Researcher: The target is a HAD-superfamily hydrolase, subfamily IA, variant 3, from Candidatus Giovannonibacteria, possibly just one domain of it: MIKTILLDAGGVLYLNNGGKGYVNPPLLRFIQKNQDRYIFGVISMTQYDLENILAQDNIRQLFDIVLTTGKENLDKTNPEIYQLALKQLHSSAEEAIFIDNYEEYVQVAEKAGIKSILYTTFEKLESRLRALGINV

The starting nanobody, numbered sequentially along its chain, is: QVQLVESGGGLVQPGGSLRLSCAASGFTISDAVMSWVRQAPGEGFEWVSSISLSGRTYDGDSAKGRFTTSRDDAKNTLYLQMSNLQPEDTGVYYCATFIVDEDYDMTNSWGQGTQVTVSS

Backbone model:
């Protein structure tokens, strides 16, 4: 049973439409409506202070963890980053899904044992979540 | 039009208590995730606590064990009961919500804030 949903920030939680980034509206609505049902976390390669950005956008409260790879040797090409996220959330790989818009990172997370979804549109994500028995 | 109005801030001694209120209008408070966010002078925003649609509370590190968030649905009002206040809790406290409706229209609303000052 899925209890943990891990998200990329750029290209998933935050979209870019030829300009300034913005919060992905249908994804945000999904997260807000399901905050009590699933544990949400963010894994991002950003150099920015993502904690502050999420707080400034008034959405930090939706996530149990926010992992950025900053100056550490871990990044999304290293399966250890996904295991670190799971450990901090007290979740097993079988109870988690990972959503990212880069195929390479999806493949690495899959090899680490986490069901993973390549993000393209929320409509396609919604279909994949329903197939996994997740309320959307 | 969504509006959020905070009140209850003030000057308090270390170890003291305050109860903040946030009166909401333009939406039903139980239909949104409601949050308390604070900002100390010269610093970024810090999430303090939130309450989900079902009434479950989530606390940031600064709030755990000291602050209690609650909601009165009949009054459409959010509360923050703060206890054992310390100088580092000084700042402006905002009531905030980020609403996404059925048409995916987004409204990110903040109150004007209420000042909390903790000093001897």
């Amino acid at each position: 049973m899925i209890k943990t949903i891990l998200l990329d920030a750029g290209g998933v939680l935050y979209l870019n439409n030829g300009g300034k980034g913005y919060v992905n509206p249908p994804l945000l609505r999904f997260i807000q409506k399901n905050q009590d049902r699933y544990i949400f976390g963010v894994i991002s390669m950003t150099q920015y202070d993502l904690e502050n950005i999420l707080a400034q956008d008034n959405i930090r409260q939706l996530f149990d963890i926010v992992l950025t790879t900053g100056k550490e040797n871990l990044d999304k090409t290293n399966p250890e980053i996904y295991q670190l996220a799971l450990k901090q959330l007290h979740s097993s790989a079988e109870e988690a899904i990972f959503i990212d818009n880069y195929e390479e990172y999806v493949q690495v997370a899959e090899k680490a044992g986490i069901k993973s979804i390549l993000y393209t549109t929320f409509e396609k994500l919604e279909s994949r979540l329903r197939a996994l028995g997740i309320n959307v | 039009q969504v509006q959020l109005v905070e009140s209850g801030g003030g000057l308090v001694q270390p170890g003291g208590s305050l109860r903040l209120s946030c009166a909401a209008s333009g939406f039903t408070i139980s239909d949104a995730v409601m949050s308390w966010v604070r900002q100390a002078p010269g610093e970024g925003f810090e999430w303090v606590s939130s309450i989900s649609l079902s009434g479950r509370t989530y606390d940031g590190d600064s709030a755990k064990g000291r602050f209690t968030t609650s909601r009165d649905d009949a009054k459409n009002t959010l509360y923050l009961q703060m206890s054992n206040l310390q100088p580092e809790d000084t700042g402006v406290y905002y009531c905030a919500t980020f609403i996404v409706d059925e048409d995916y229209d987004m409204t990110n609303s903040w109150g004007q804030g209420t000042q909390v000052t903790v000093s001897s």

Modeller: All the structures and binding outcomes here are computed rather than measured.

Researcher: Does the binder mutation Arg56Tyr represent a predicted improvement in binding over the starting design, our reference?

Modeller: No, a large regression. Arg56, in CDR2, rests against the target's Asp36, and with tyrosine there is no reliable binding pose. A positive side chain probably suits that acidic neighbour better than a neutral ring does.

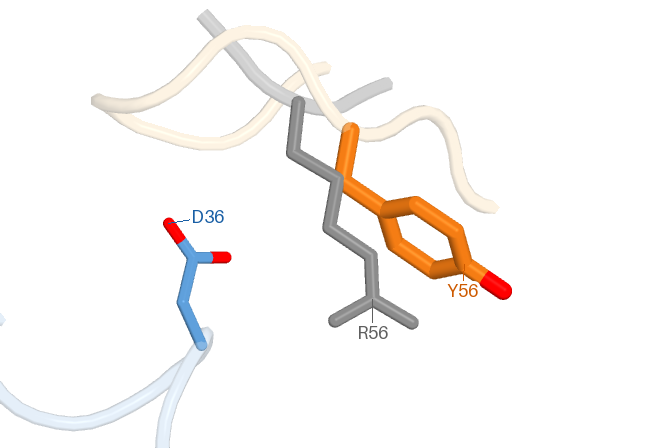
Arg56Tyr beside the target's Asp36, with the old side chain gray, the new one orange and target residues blue. Only one of the repeated predictions is pictured each time, with dashes for its possible hydrogen bonds; only those that persist from model to model count as bonds in the text.

Researcher: Is the Arg56Thr mutant predicted to be worse at binding than the reference?

Modeller: Yes, much worse. The contact with the target's Asp36 gives way to an uncertain placement of the whole binder. Threonine can hydrogen-bond, but it lacks arginine's reach and charge, and either could matter.

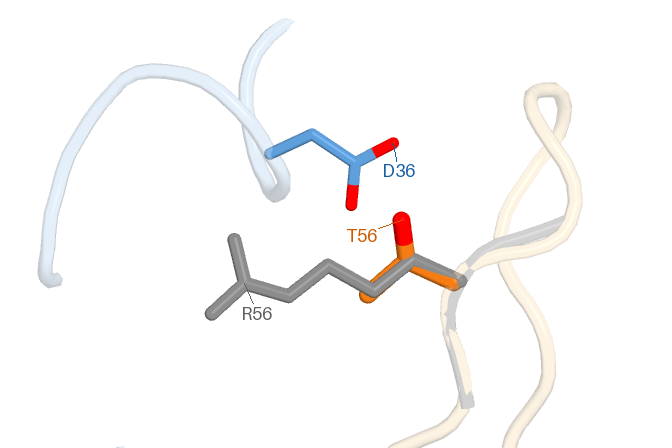
Arg56Thr laid onto the reference pose, with the target's Asp36.

Researcher: I'm curious whether Arg56Gln is expected to leave the target bound more firmly.

Modeller: No, less firmly, though the drop is smaller than with tyrosine or threonine. The pose is again uncertain. Glutamine keeps some of arginine's length and polarity, but all three replacements remove the positive charge beside the target's Asp36, which suggests that charge helps. Arg56 stays.

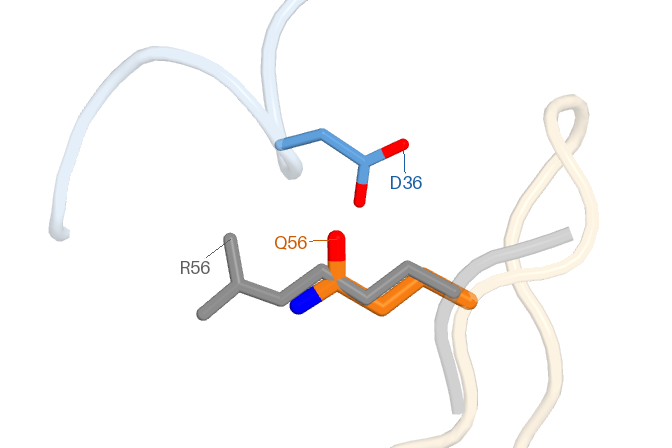
Arg56Gln near the target's Asp36.

Researcher: Is predicted binding worse or better with Asp105Thr and Asn108Lys together, both in CDR3?

Modeller: Better. Asn108 hydrogen-bonds to the backbone of the target's Asp57, whereas Lys108 lies against that residue and forms a salt bridge with it. The binder's Val33 also gains contact with the target's Gln32 and Leu62, and the binder's Phe98 with Asp57. Position 105 has no lasting target contact before or after. The charge pair is a plausible explanation, but neither mutation appears alone, so the credit belongs to both. This mutant becomes the reference.

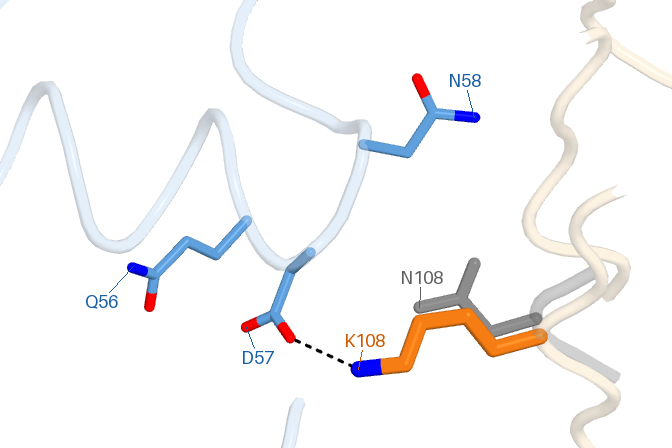
Asn108Lys with the target's Gln56, Asp57 and Asn58.

Researcher: Is Ser52Ile bad news for predicted binding?

Modeller: Yes, very bad news. Ser52, in CDR2, hydrogen-bonds to the target's Asp36, and the isoleucine mutant finds no convincing pose. Isoleucine cannot make that bond, and its greasy bulk would probably sit poorly against a carboxylate.

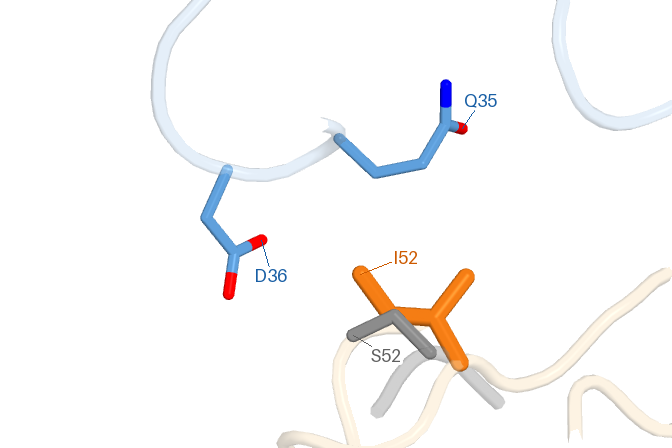
Ser52Ile near the target's Gln35 and Asp36.

Researcher: Does Met106Glu improve predicted binding, or is it a liability?

Modeller: It's a serious liability. Met106, in CDR3, lies against the target's Pro25, while glutamate leaves the binder's position unresolved. A proline ring offers nothing to compensate a negative charge, so pulling glutamate out of water there is likely to be costly.

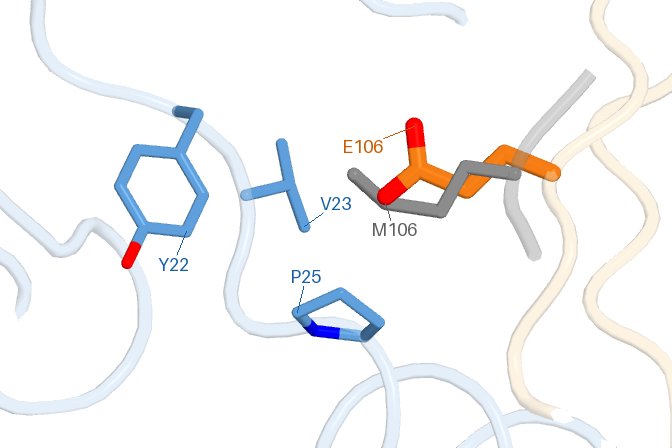
Met106Glu with the target's Tyr22, Val23 and Pro25.

Researcher: Does Leu53Lys represent an improvement in modelled binding?

Modeller: No, a steep regression. In the reference, Leu53 of CDR2 leans on the target's Lys33. The mutant has no dependable pose. Leucine can cover the hydrocarbon stem of a lysine, whereas a second lysine may bring like charges too close.

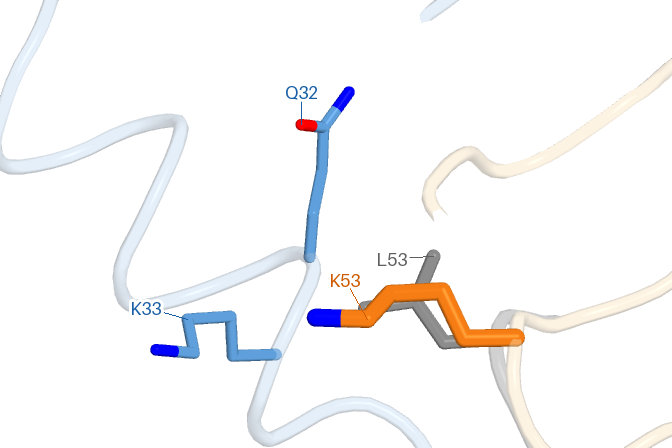
Leu53Lys laid onto the reference pose, with the target's Gln32 and Lys33.

Researcher: Is Leu53Asn worse at binding than the reference in the predictions?

Modeller: Yes, far worse, and again the pose is in doubt. Asparagine is neutral, so repulsion from the target's Lys33 cannot explain both mutants. What they share is the loss of leucine's branched, nonpolar side chain, which seems to be what this spot prefers.

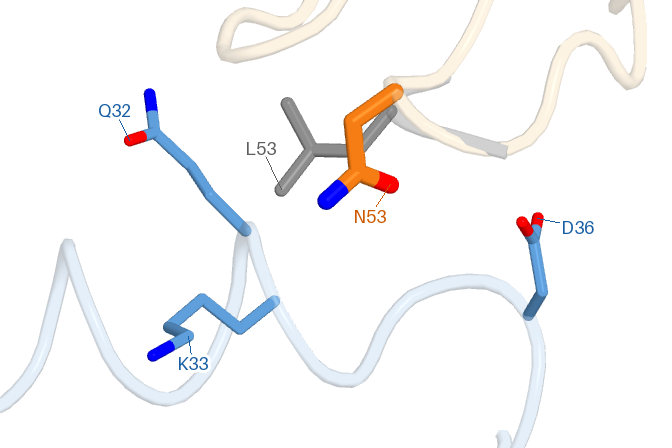
Leu53Asn laid onto the reference pose, with the target's Gln32, Lys33 and Asp36.

Researcher: Would Ser54Asp together with Phe98Asp be expected to hold the target more firmly?

Modeller: No, much less firmly. Ser54, in CDR2, hydrogen-bonds to the target's Asp36. Phe98, in CDR3, touches the target's Val23, Leu28, Asp57 and Ile59, and makes a backbone hydrogen bond with Gln32. No trustworthy pose emerges with the two aspartates. One would face another acid and the other a largely hydrophobic patch, so either could be responsible.

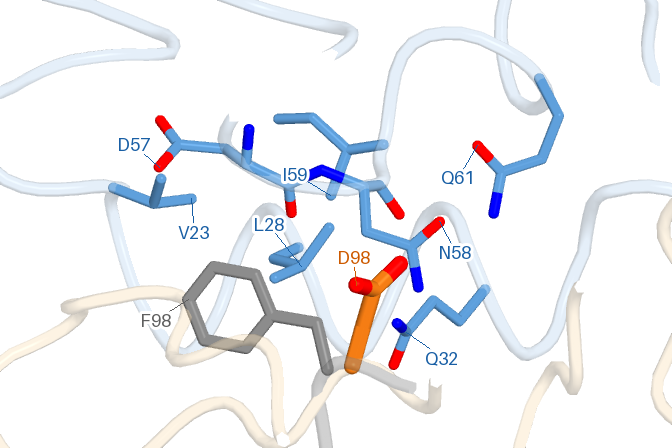
Phe98Asp laid onto the reference pose, with target residues including Val23, Leu28, Asp57 and Ile59.

Researcher: Is computed binding worse or better with Glu102Gln?

Modeller: Much worse. This CDR3 position only grazes the target's Arg29, as either glutamate or glutamine. Elsewhere, the binder's Phe98 loses contact with the target's Asp57. Removing a negative charge near an arginine may weaken a longer-range attraction, but the contacts don't account for so large a drop.

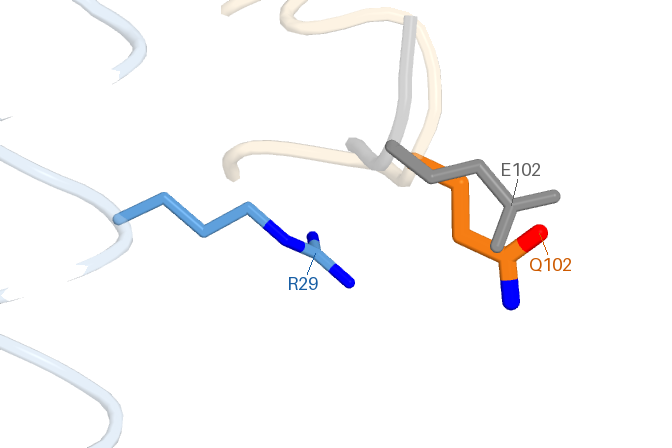
Glu102Gln near the target's Arg29.

Researcher: May I ask whether Leu53Ile with Tyr58Leu, both in CDR2, is bad news for predicted binding?

Modeller: Yes, it's bad news. Ile53 gives up leucine's contact with the target's Lys33 and only brushes Gln32 and Asp36. Tyr58 lies along the target's Gln35 and hydrogen-bonds to Asp36, while Leu58, lacking the ring and hydroxyl, meets the target's Asp64 instead.

Other contacts shift too. The binder's Arg56 leaves Asp36, its Val33 leaves Gln32, and its Ser35 trades a hydrogen bond with the target's Gln61 for simple contact. The binder's Ser54 gains a backbone hydrogen bond to Asp36, and Lys108 reaches the target's Asn58. The grip around Asp36 seems to be disturbed, though neither mutation can be singled out.

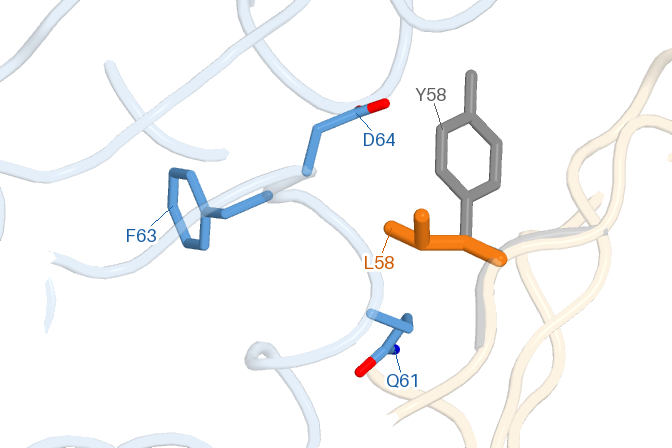
Tyr58Leu, with the old binder laid onto the new pose and the target's Gln61, Phe63 and Asp64.

Researcher: Is Met106Ala predicted to improve binding, or is it a liability?

Modeller: It improves binding. Alanine touches the target's Pro25 just as methionine does, so the contacts alone don't explain the gain. Perhaps a methyl group is enough here, and avoids confining a long, flexible side chain. Taken with the glutamate mutant, this points to a small, nonpolar residue. The mutant is the new reference.

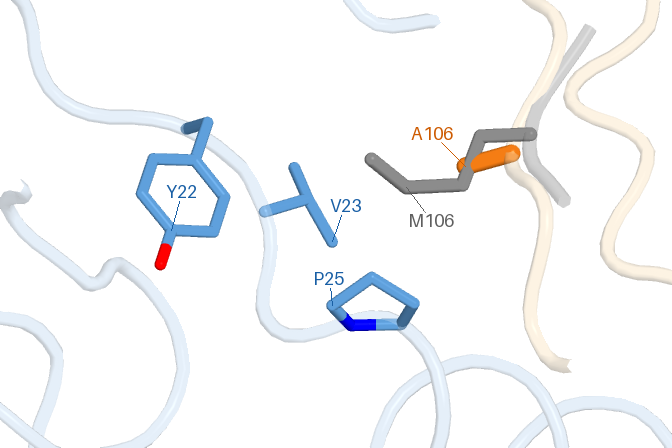
Met106Ala with the target's Tyr22, Val23 and Pro25.

Researcher: Does Val100Thr represent a predicted improvement?

Modeller: No, a large regression. Val100, in CDR3, nestles against the target's Pro25, Leu28 and Arg29, with a backbone hydrogen bond to Arg29. The threonine mutant cannot be placed with confidence. The two side chains have almost the same shape, so the likely trouble is a hydroxyl replacing a methyl in nonpolar surroundings.

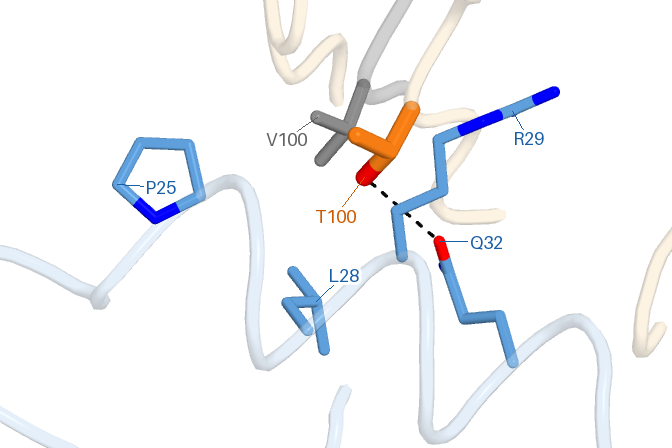
Val100Thr with the target's Pro25, Leu28, Arg29 and Gln32.

Researcher: Is Ser54Val expected to bind worse than the reference?

Modeller: Yes, worse. Valine still touches the target's Asp36, but serine's hydrogen bond to it is gone. The carboxylate appears to want a hydrogen-bond donor here, which would also fit the poor result of the mutant containing Asp54.

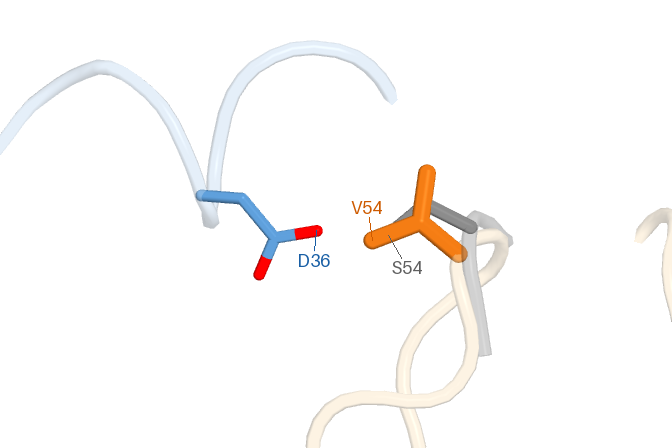
Ser54Val beside the target's Asp36.

Researcher: I wonder whether Val33Gln leaves the target bound more firmly in the model.

Modeller: No, far less firmly. Val33, in CDR1, sits against the target's Gln32. Glutamine instead hydrogen-bonds to the target's Gln35 and touches Leu62, while the binder's Leu53 loses the target's Lys33. The longer side chain may unsettle the neighbouring fit, at a cost the new hydrogen bond doesn't repay.

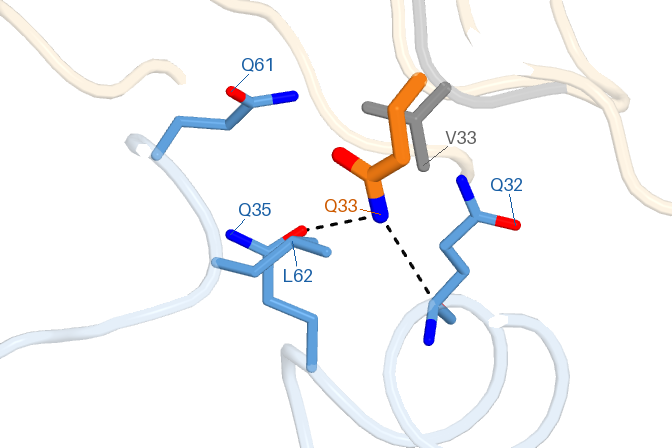
Val33Gln with the target's Gln32, Gln35, Gln61 and Leu62.

Researcher: Is predicted binding worse or better with Tyr104Ser?

Modeller: Far worse. Tyr104, in CDR3, covers the target's Pro26 and Arg29, and with serine no clear pose remains. Aromatic rings pair well with both proline and arginine. Serine keeps a hydroxyl but probably offers too little surface.

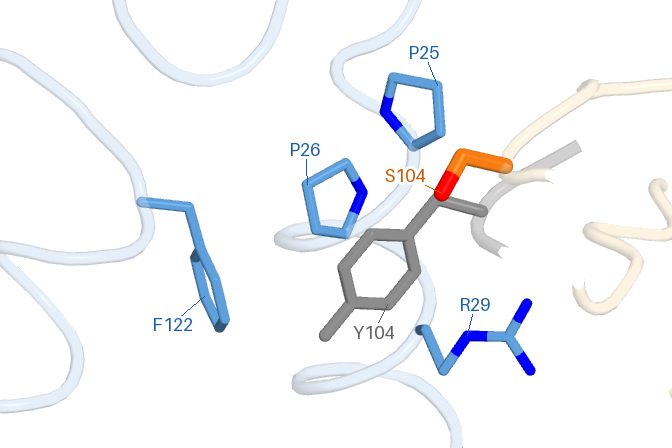
Tyr104Ser with the target's Pro25, Pro26, Arg29 and Phe122.

Researcher: Are Leu53Val and Phe98His together bad news for modelled binding?

Modeller: Yes, very bad news, with no settled pose. Valine may be too short to replace leucine against the target's Lys33. Histidine is more polar than phenylalanine and may suit the target's Val23, Leu28 and Ile59 less well. The two effects can't be separated.

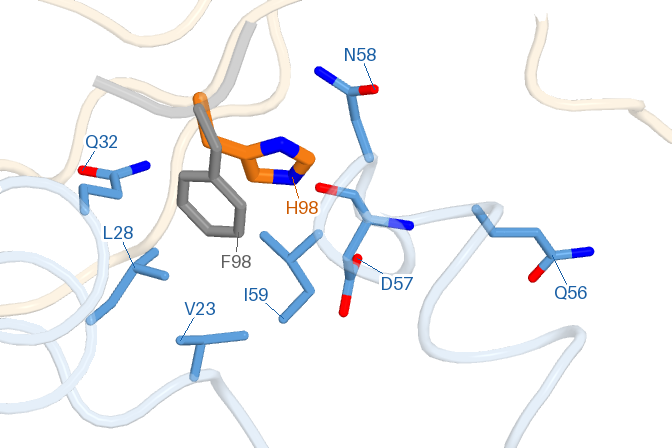
Phe98His laid onto the reference pose, with target residues including Val23, Leu28, Asp57 and Ile59.

Researcher: Does Phe98Ile improve predicted binding, or is it a liability?

Modeller: It improves binding greatly. Isoleucine keeps the contacts with the target's Leu28 and Ile59 and the backbone hydrogen bond to Gln32. It gives up Val23 and Asp57 and meets Asn58 instead. The binder's Ser35 and Ala96 lose their contacts with Asn58, but its Val33 gains the target's Gln61, and its framework Phe45 gains contact with the target's Gln56 and a backbone hydrogen bond to the target's Asn52.

A more compact hydrophobic side chain may let the two surfaces settle together better. The mutants containing aspartate or histidine here fit a preference for nonpolar residues, though each carries a second mutation. Ile98 is kept.

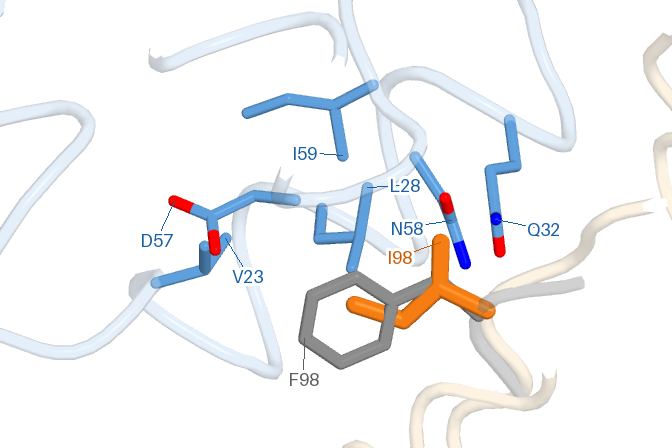
Phe98Ile with target residues including Leu28, Gln32, Asn58 and Ile59.

Researcher: Which design is best overall?

Modeller: That last mutant, carrying Phe98Ile, Asp105Thr, Met106Ala and Asn108Lys. It is predicted to bind far better than the starting design, with a confidently modelled interface. Its sequence is: QVQLVESGGGLVQPGGSLRLSCAASGFTISDAVMSWVRQAPGEGFEWVSSISLSGRTYDGDSAKGRFTTSRDDAKNTLYLQMSNLQPEDTGVYYCATIIVDEDYTATKSWGQGTQVTVSS

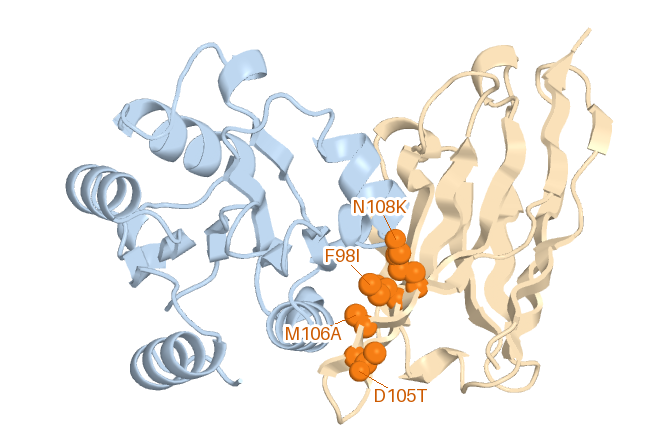
The final complex, with the target pale blue, the binder pale orange and the side chains that differ from the start as orange spheres.

Researcher: What does this target want from a binder?

Modeller: The predictions favor nonpolar CDR3 side chains over the target's Pro25, Pro26, Leu28 and Ile59 and alongside its Arg29. Size matters: isoleucine at 98, valine at 100, a small alanine at 106 and a broad tyrosine ring at 104.

Around the target's Asp36, they favor hydrogen-bond donors and positive charge from CDR2: Ser52, Ser54, Arg56 and probably Tyr58. Nearby, the binder's Leu53 suits the target's Lys33, and its compact Val33 fits against Gln32 and Gln61. Lys108 pairs with the target's Asp57, though its benefit is seen only together with Thr105, and Glu102 is worth keeping despite its faint contact with Arg29.

The binder's Ser35, Phe45, Trp47, Ser50 and Trp110 complete the interface along the target's stretch from Asn52 to Gln61, but no mutant probes their preferences.

The predictions weigh against polar or charged replacements at the nonpolar contacts, against shrinking Tyr104, and against removing the donors or the positive charge around Asp36.